# Redesigning a minibinder for the bacterial lipoprotein Pal

A glutamine stands among the exposed valine and leucine side chains of one helix in Pal, the peptidoglycan-associated lipoprotein of bacteria, offering hydrogen bonds on a partly greasy surface. A 77-residue minibinder was modelled against this site, and a script chose substitutions to try in it. Every structure and every change in binding described here was predicted by computer, with nothing measured at the bench.

Pal sequence: MKGEELPQKKIPQKVKFVRPEELGEIEKNIFQTIYFDFDKYNLKPNAQKVLDRIGEYLLKNPEKLIIIEGHCDERGTKEYNLVLGEQRALSARKYLVIKGVSPKRIFTVSYGEEKPADPRHCEEAWAKNRRCEFLISKNE

Starting binder: MISEEDKKALRAILRDARPNQLKVAASFALDLMEDDEDDEYSRARLRRAARVGRSILKRIGKGMPAADKVLDRLLER

Computed backbone of the complex, before any changes:
Amino acid sequence: MKGEELPQKKIPQKVKFVRPEELGEIEKNIFQTIYFDFDKYNLKPNAQKVLDRIGEYLLKNPEKLIIIEGHCDERGTKEYNLVLGEQRALSARKYLVIKGVSPKRIFTVSYGEEKPADPRHCEEAWAKNRRCEFLISKNE
Amino acid sequence: MISEEDKKALRAILRDARPNQLKVAASFALDLMEDDEDDEYSRARLRRAARVGRSILKRIGKGMPAADKVLDRLLER
């Protein structure tokens, strides 16, 4: 049973979103996870390089939609980390819009600290958790 | 109603506040305000940013009257 959550921006209900690797090796290599420093949401040079390739893909495939999932490590309150995760996803979205992708094709969601990539309580794990991941629409 | 004065106050927080987490909340609120949407989704996200900002201000124990006024307005929406 789900507790009360922030309302989500409406993602098209009839569209299936999948992990990039479900579409193929090309998409897996393009839609790489991007990472952030503690309490930061700025896009580092490597993240910008990944988003450049994602932007090119989305411009070449105008029917595709994307969800950007924002994540944090466990430090801080859960509510703060929901906001930070949102800001990370918005930073990536703004970058893609500047590259020419329509904002109507880019959705964001934040999981805060609640879906860690690595649940250990150490810096190595936290660095893996400070990230954005991507879901891409699959044709129906 | 979000005003230009509210945006100006948030930009001052972004520029001047010492706790990085307060800057994160202010930056998020500003981004939502620039989106120029006034629906329940946008208002709920602004309220969360405001609650986070108020929690941080309470934790540091300092008054920031301009920030408190913006937070009051955001939480009333």

The binder's second and third helices lay against Pal's helix around that glutamine, Gln87, and the third also met a Pal loop at Leu6 to Lys9. Each variant was built from the parent, the best design up to that point. Substitutions always refer to the binder.

1. Asp31Glu, Tyr41Gln and Val52Met came together. Asp31 had bonded to Pal's Gln87 and Lys94, binder Tyr41 had rested on Pal's Pro7 to Lys9, and Val52 on Pal's Glu79 and Tyr80. Computed binding went down. The variant could not be placed reliably, leaving the responsible substitution unknown.

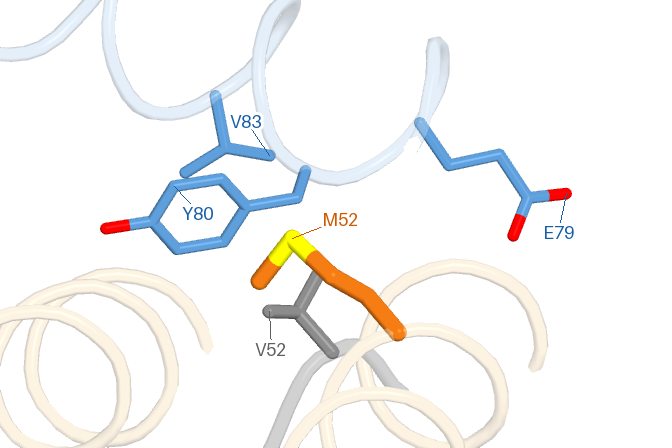
Val52Met beside Pal's Glu79, Tyr80 and Val83, with the old side chain gray, the new one orange and the target's residues blue. Only one of the repeated predictions is pictured each time, with dashes for its possible hydrogen bonds; a bond that most other predictions lack is treated as absent in the text.

2. Ser27Arg replaced a serine that hydrogen-bonded to Pal's Tyr41 and Gln87. The variant scored about level with the parent and was set aside. Arginine leaned on both residues but brought its positive charge near Pal's Lys94, and binder Arg48 lost its salt bridge to Pal's Glu79. Gains and losses may have cancelled.

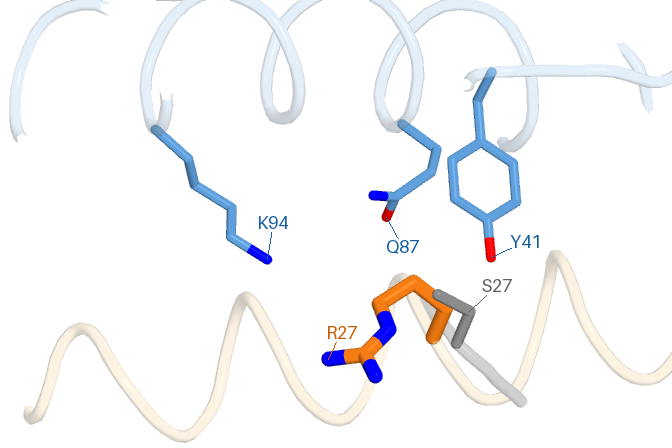
Ser27Arg with Pal's Tyr41, Gln87 and Lys94.

3. Ile2Val, Asp35Leu and Arg45Lys changed, respectively, a residue with no lasting contact, one that grazed Pal's Lys9, and one salt-bridged to Pal's Glu86. Computed binding hardly moved, so the parent stayed. Lysine preserved the charge and the bridge, while Leu35 only brushed Pal's Leu90 and Arg93.

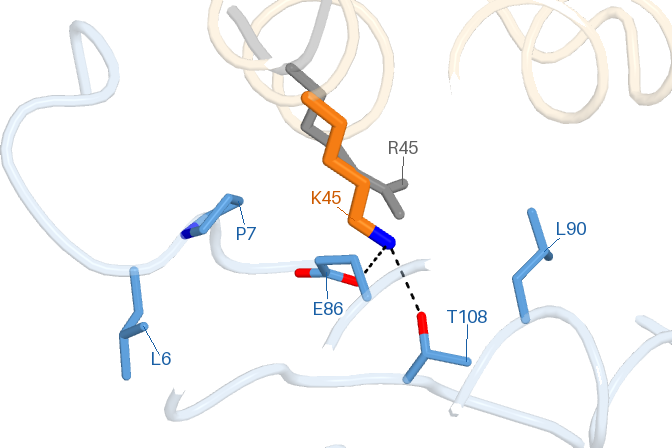
Arg45Lys near Pal's Leu6, Glu86 and Thr108.

4. Ser27Arg and Arg45Lys returned alongside Ser42Thr. Ser27 had bonded to Pal's Tyr41 and Gln87, and Arg45 to Pal's Glu86, while Ser42 had no regular partner. This variant scored above the parent and replaced it. Lys45 kept the bridge and reached Pal's Leu6, and the backbone of binder Phe28 bonded to Pal's Gln87. Arg27 sat as in variant 2, but this time the binder's Arg48 bridge survived, which may have helped.

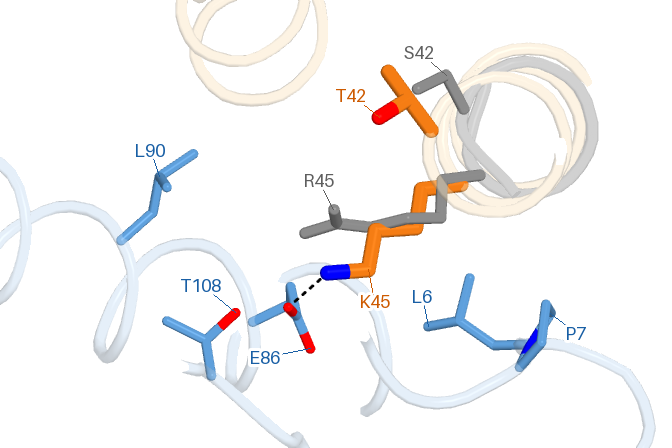
Arg45Lys and Ser42Thr with Pal's Leu6, Pro7 and Glu86.

5. Phe28Thr removed an aromatic ring that lay across Pal's Val83, Glu86, Gln87 and Leu90. The modelled interaction got stronger, and the substitution was kept. Threonine retained the Val83 contact and the backbone bond, and added a side-chain hydrogen bond to Gln87. Binder Lys45 and Val52 also reached Pal's Thr108 and Val83, respectively, suggesting that a compact polar residue let the helices fit together better.

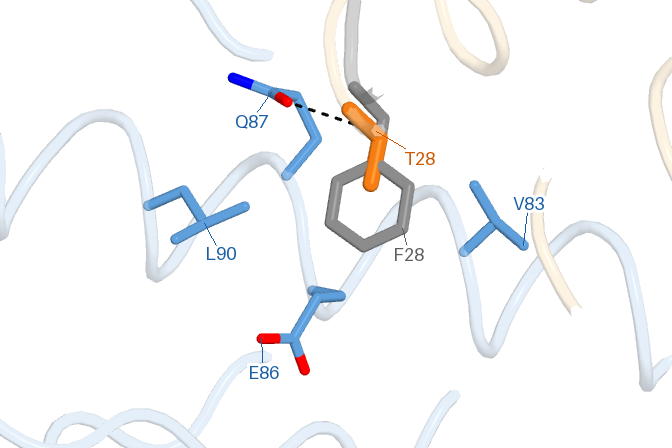
Phe28Thr against Pal's Val83, Glu86, Gln87 and Leu90.

6. Val24Asn, Thr28Gln and Tyr41Asp altered the valine seated among Pal's Tyr41, Tyr80 and Leu84, the threonine bonded to Pal's Gln87, and the tyrosine on Pal's loop. Computed binding went down sharply, and no dependable arrangement emerged. Losing hydrophobic packing at two sites while lengthening residue 28 was plausibly too disruptive.

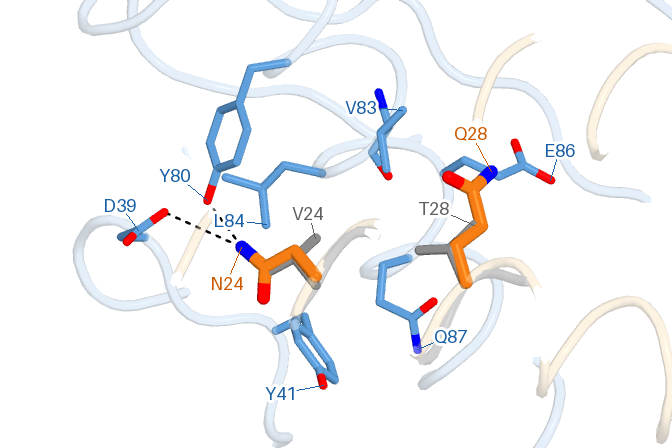
Val24Asn and Thr28Gln with Pal's Tyr41, Tyr80, Leu84 and Gln87.

7. Asp35Leu was paired with Ala44Met. In this parent, Asp35 formed salt bridges with Pal's Lys10 and Arg93, and Ala44 touched Pal's Leu6. The pair scored above the parent and was carried forward. Leu35 lay against Pal's Arg93, Met44 covered Pal's Leu6 and Pro7, and binder Glu40 also met that proline. The added packing apparently outweighed the lost bridges.

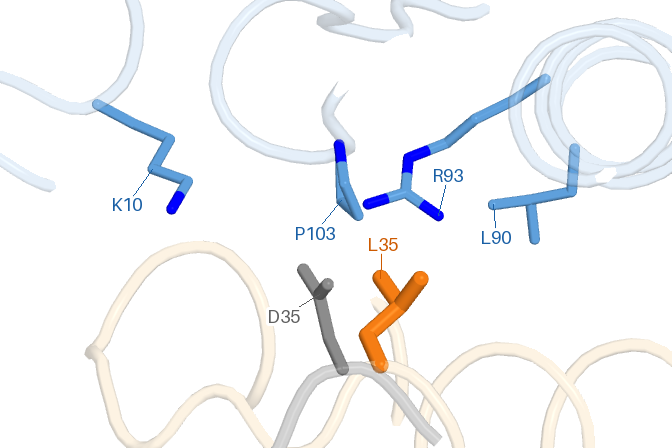
Asp35Leu near Pal's Lys10, Leu90 and Arg93.

8. Leu35His, Asp39Ser and Met44Glu replaced the leucine on Pal's Arg93, an aspartate bridged to Pal's Lys10, and the methionine on Pal's Leu6 and Pro7. The modelled interaction weakened. Histidine hydrogen-bonded to Arg93, but binder Ser39 and Glu44 found no steady partners and Glu40 left the proline. A looser hold on Pal's loop was the likely cost.

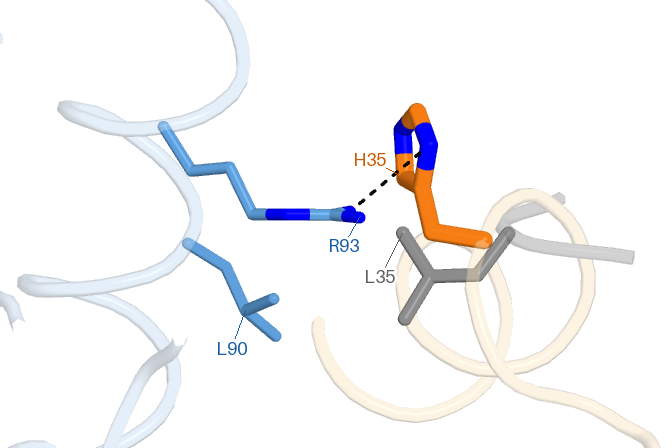
Leu35His beside Pal's Leu90 and Arg93.

9. Arg27His and Met44Leu exchanged the arginine lying on Pal's Tyr41 and Gln87 and the methionine covering Pal's Leu6 and Pro7. The result scored below the parent. Histidine bonded to the tyrosine but left the glutamine, and leucine reached only Leu6. Binder Thr28 also lost its backbone bond to Pal's Gln87, and new packing elsewhere seemingly did not compensate.

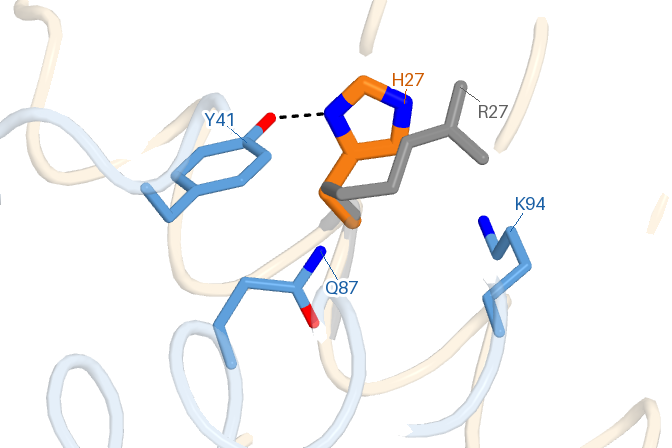
Arg27His with Pal's Tyr41, Gln87 and Lys94.

10. Arg15Lys and Leu75Ile, both off the interface, accompanied Lys45Asp, which reversed the charge of a residue bonded to Pal's Glu86 and Thr108. Computed binding went up, and all three entered the parent. Though close to Pal's negative Glu86, Asp45 formed a salt bridge with Pal's Lys9. Binder Leu35 moved from Pal's Arg93 to that lysine, and binder Asp39 bonded to its backbone and touched Pal's Gln8. Gathering contacts around Lys9 probably repaid those given up.

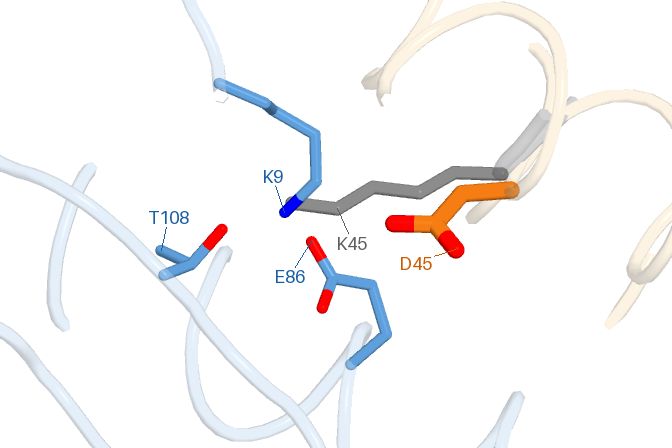
Lys45Asp among Pal's Lys9, Glu86 and Thr108.

11. Thr28Ser trimmed a methyl group from the residue on Pal's Val83, Glu86 and Gln87, while Asp39Glu lengthened the one holding the backbone of Pal's Lys9. The variant scored far below the parent, with no trustworthy placement. Both substitutions were chemically conservative, hinting that exact shape mattered at one or both positions.

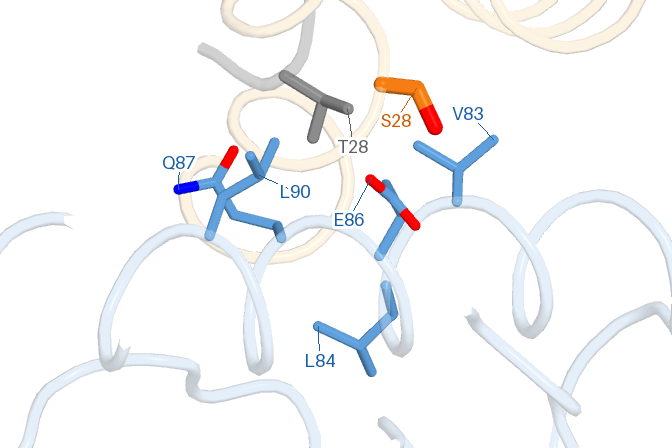
Thr28Ser laid onto the earlier design's pose, near Pal's Val83, Glu86 and Gln87.

12. Val24Thr, Met44Arg and Asp45Lys came next. Val24 sat among Pal's Tyr41, Tyr80 and Leu84, Met44 no longer had a stable contact, and Asp45 held Pal's Lys9. Computed binding dropped. Thr24 added a hydrogen bond to Pal's Tyr80, Arg44 skimmed Pal's Leu6, and Lys45 returned to Pal's Glu86 and Thr108. Binder Leu35 and Asp39 lost contacts with Pal's loop, a possible contributor.

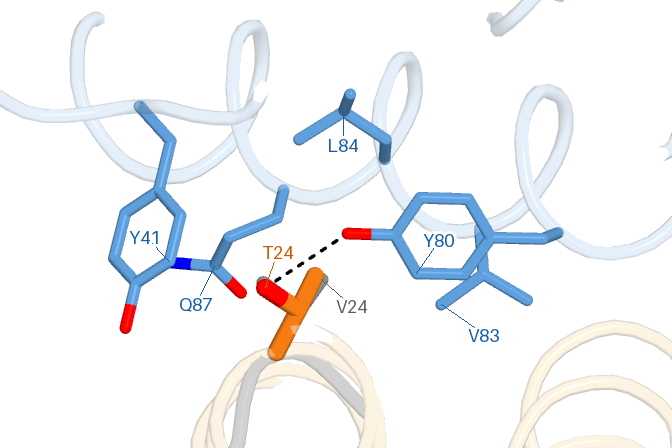
Val24Thr with Pal's Tyr41, Tyr80 and Leu84.

13. Val24Thr alone swapped a methyl for a hydroxyl amid Pal's Tyr41, Tyr80 and Leu84. The modelled interaction got much weaker. Threonine kept those neighbours and bonded to Tyr80, but binder Thr28 lost its backbone bond to Pal's Gln87. In this parent, accommodating the hydroxyl may have nudged the helix out of position.

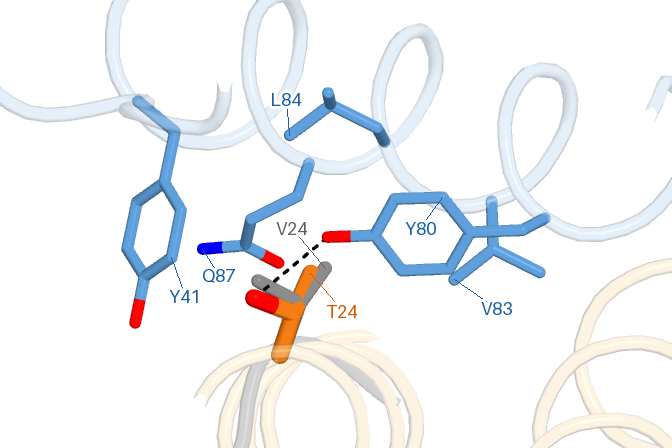
Val24Thr among Pal's Tyr41, Tyr80, Leu84 and Gln87.

14. Met44Arg and Asp45Lys changed the unengaged methionine and the aspartate paired with Pal's Lys9. Together they scored below the parent. Arg44 only grazed Pal's Leu6 and Pro7, and Lys45 again turned to Pal's Glu86 and Thr108. Binder Leu35 and Asp39 lost packing on the loop, supporting the idea that an acid at position 45 helped organize that region.

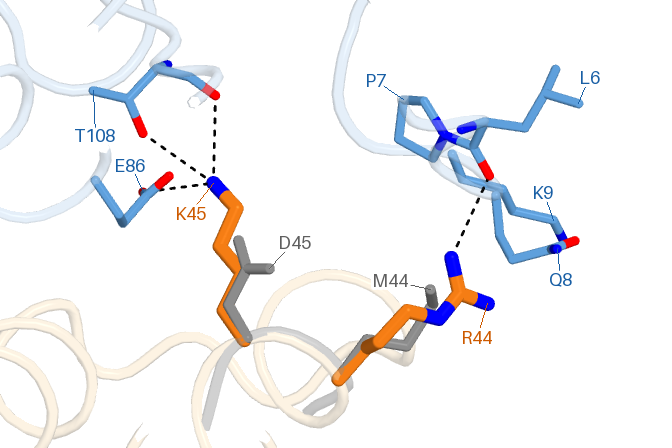
Asp45Lys and Met44Arg with Pal's Leu6 to Lys9, Glu86 and Thr108.

15. Leu35Met put an unbranched side chain in place of the leucine on Pal's Lys9. Computed binding went down steeply. Methionine settled on Pal's Arg93 instead, and binder Asp39 lost its contact with Pal's Gln8 and its bond to the Lys9 backbone. Hydrophobicity alone seemed insufficient if the side chain left the loop.

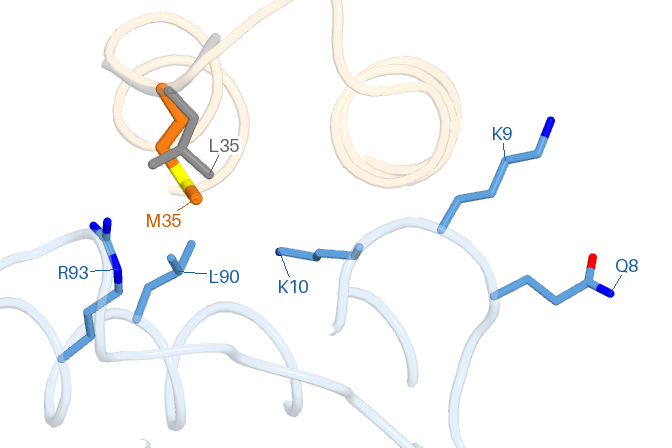
Leu35Met near Pal's Gln8, Lys9 and Arg93.

16. Ala9Gln, away from the interface, joined Val24Thr and Asp45Lys, whose old residues touched Pal's tyrosine-lined patch and Lys9, respectively. The modelled interaction was weaker. Thr24 bonded to Pal's Tyr80, and Lys45 to Pal's Glu86 and Thr108. Binder Glu37 gained a bridge to Pal's Lys10, apparently too little to offset lost packing on Pal's Gln8, Lys9 and Gln87.

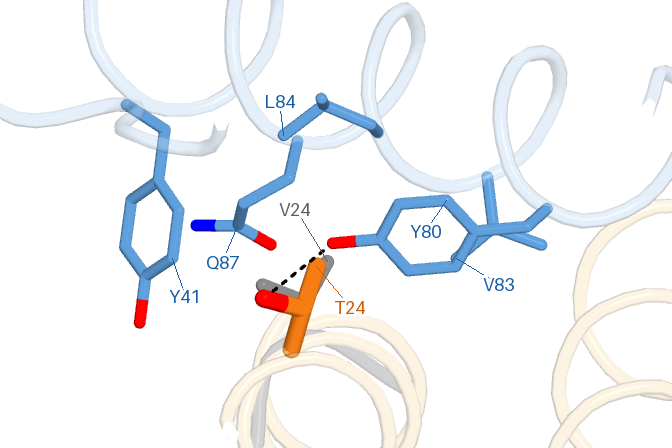
Val24Thr beside Pal's Tyr41, Tyr80, Val83 and Leu84.

17. Pro19Asn and Met44Arg replaced two residues that lacked any consistent contact with Pal. The variant scored above the parent, and both were kept. Neither new side chain engaged Pal steadily, so the contacts did not explain the gain.

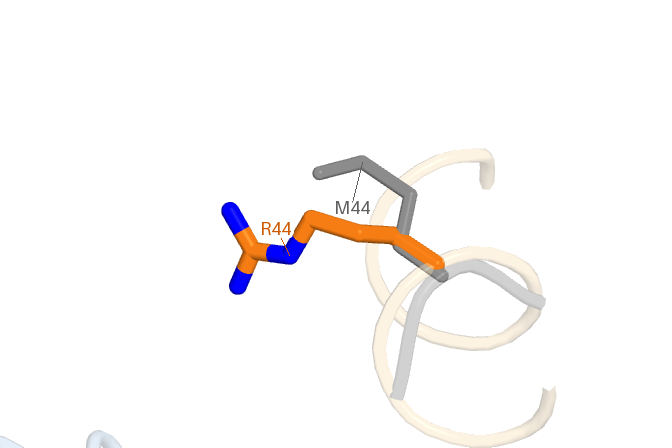
Met44Arg, with no Pal residue close enough to be drawn.

18. Val24Thr, Leu35Phe and Ile60Thr changed the valine in Pal's tyrosine-lined patch, the leucine now on Pal's Pro7 and Lys9, and an isoleucine outside the interface. Computed binding went up, and the variant was adopted. Phe35 spanned Pal's Pro7, Gln8, Lys9, Leu90 and Arg93, while binder Leu32 and Asp36 gained loop contacts. Thr24 bonded to Pal's Tyr80 and binder Arg48 bridged to Pal's Glu79, though binder Asn20 let go of Pal's Asp39. The broad ring may have tied Pal's loop and helix together, but its effect was never isolated.

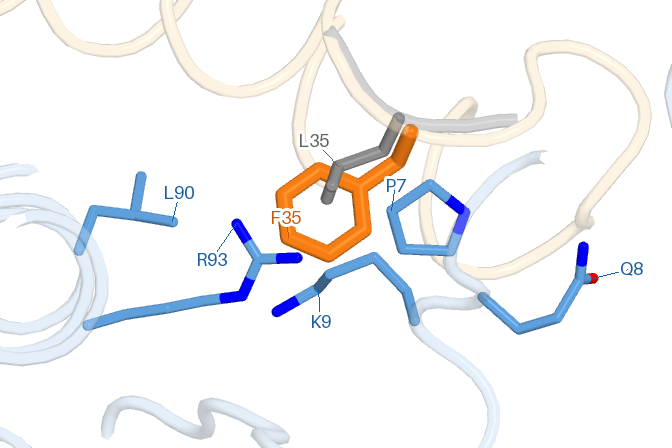
Leu35Phe with Pal's Pro7, Gln8, Lys9, Leu90 and Arg93.

Variant 18 was the best design overall, with a confidently modelled interface and computed binding far above that of the starting binder. It carried Arg15Lys, Pro19Asn, Val24Thr, Ser27Arg, Phe28Thr, Asp35Phe, Ser42Thr, Ala44Arg, Arg45Asp, Ile60Thr and Leu75Ile.

Final binder: MISEEDKKALRAILKDARNNQLKTAARTALDLMEFDEDDEYTRRDLRRAARVGRSILKRTGKGMPAADKVLDRLIER

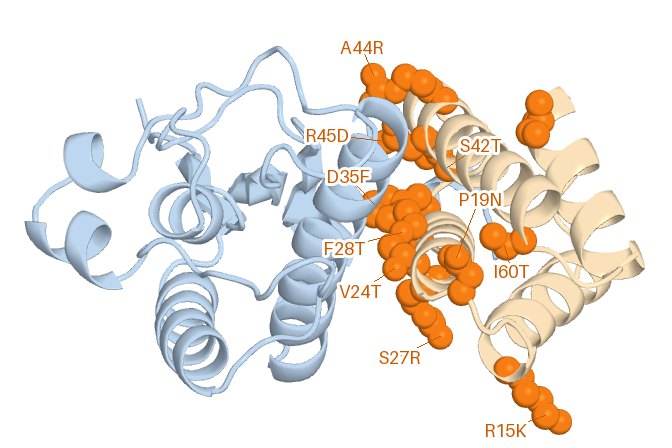
The whole final complex, with Pal pale blue, the binder pale orange and side chains that differ from the start as orange spheres.

The predictions favored a binder that held both Pal's helix and the loop beside it. On the helix, they favored a compact threonine at binder position 28, bonding to Pal's Gln87 and touching Val83, which was the only substitution to raise computed binding on its own. Around it, binder Arg27 lay on Pal's Tyr41 and Gln87, Asp31 and Arg48 paired with Pal's Lys94 and Glu79, and Val52 supplied hydrophobic packing. Position 24 suited a small branched residue against Pal's tyrosines. Valine looked safer there, since threonine was very costly alone despite appearing in the final combination.

On the loop, the predictions favored surrounding Pal's Lys9 with leucine or phenylalanine at binder position 35 and aspartates at 39 and 45, although much of that evidence came from combined substitutions. Once this arrangement had formed, they disfavored methionine at 35 and variants that restored lysine at 45. Combinations that resized Thr28 or replaced the binder's Tyr41 also lowered computed binding, so those changes looked best avoided.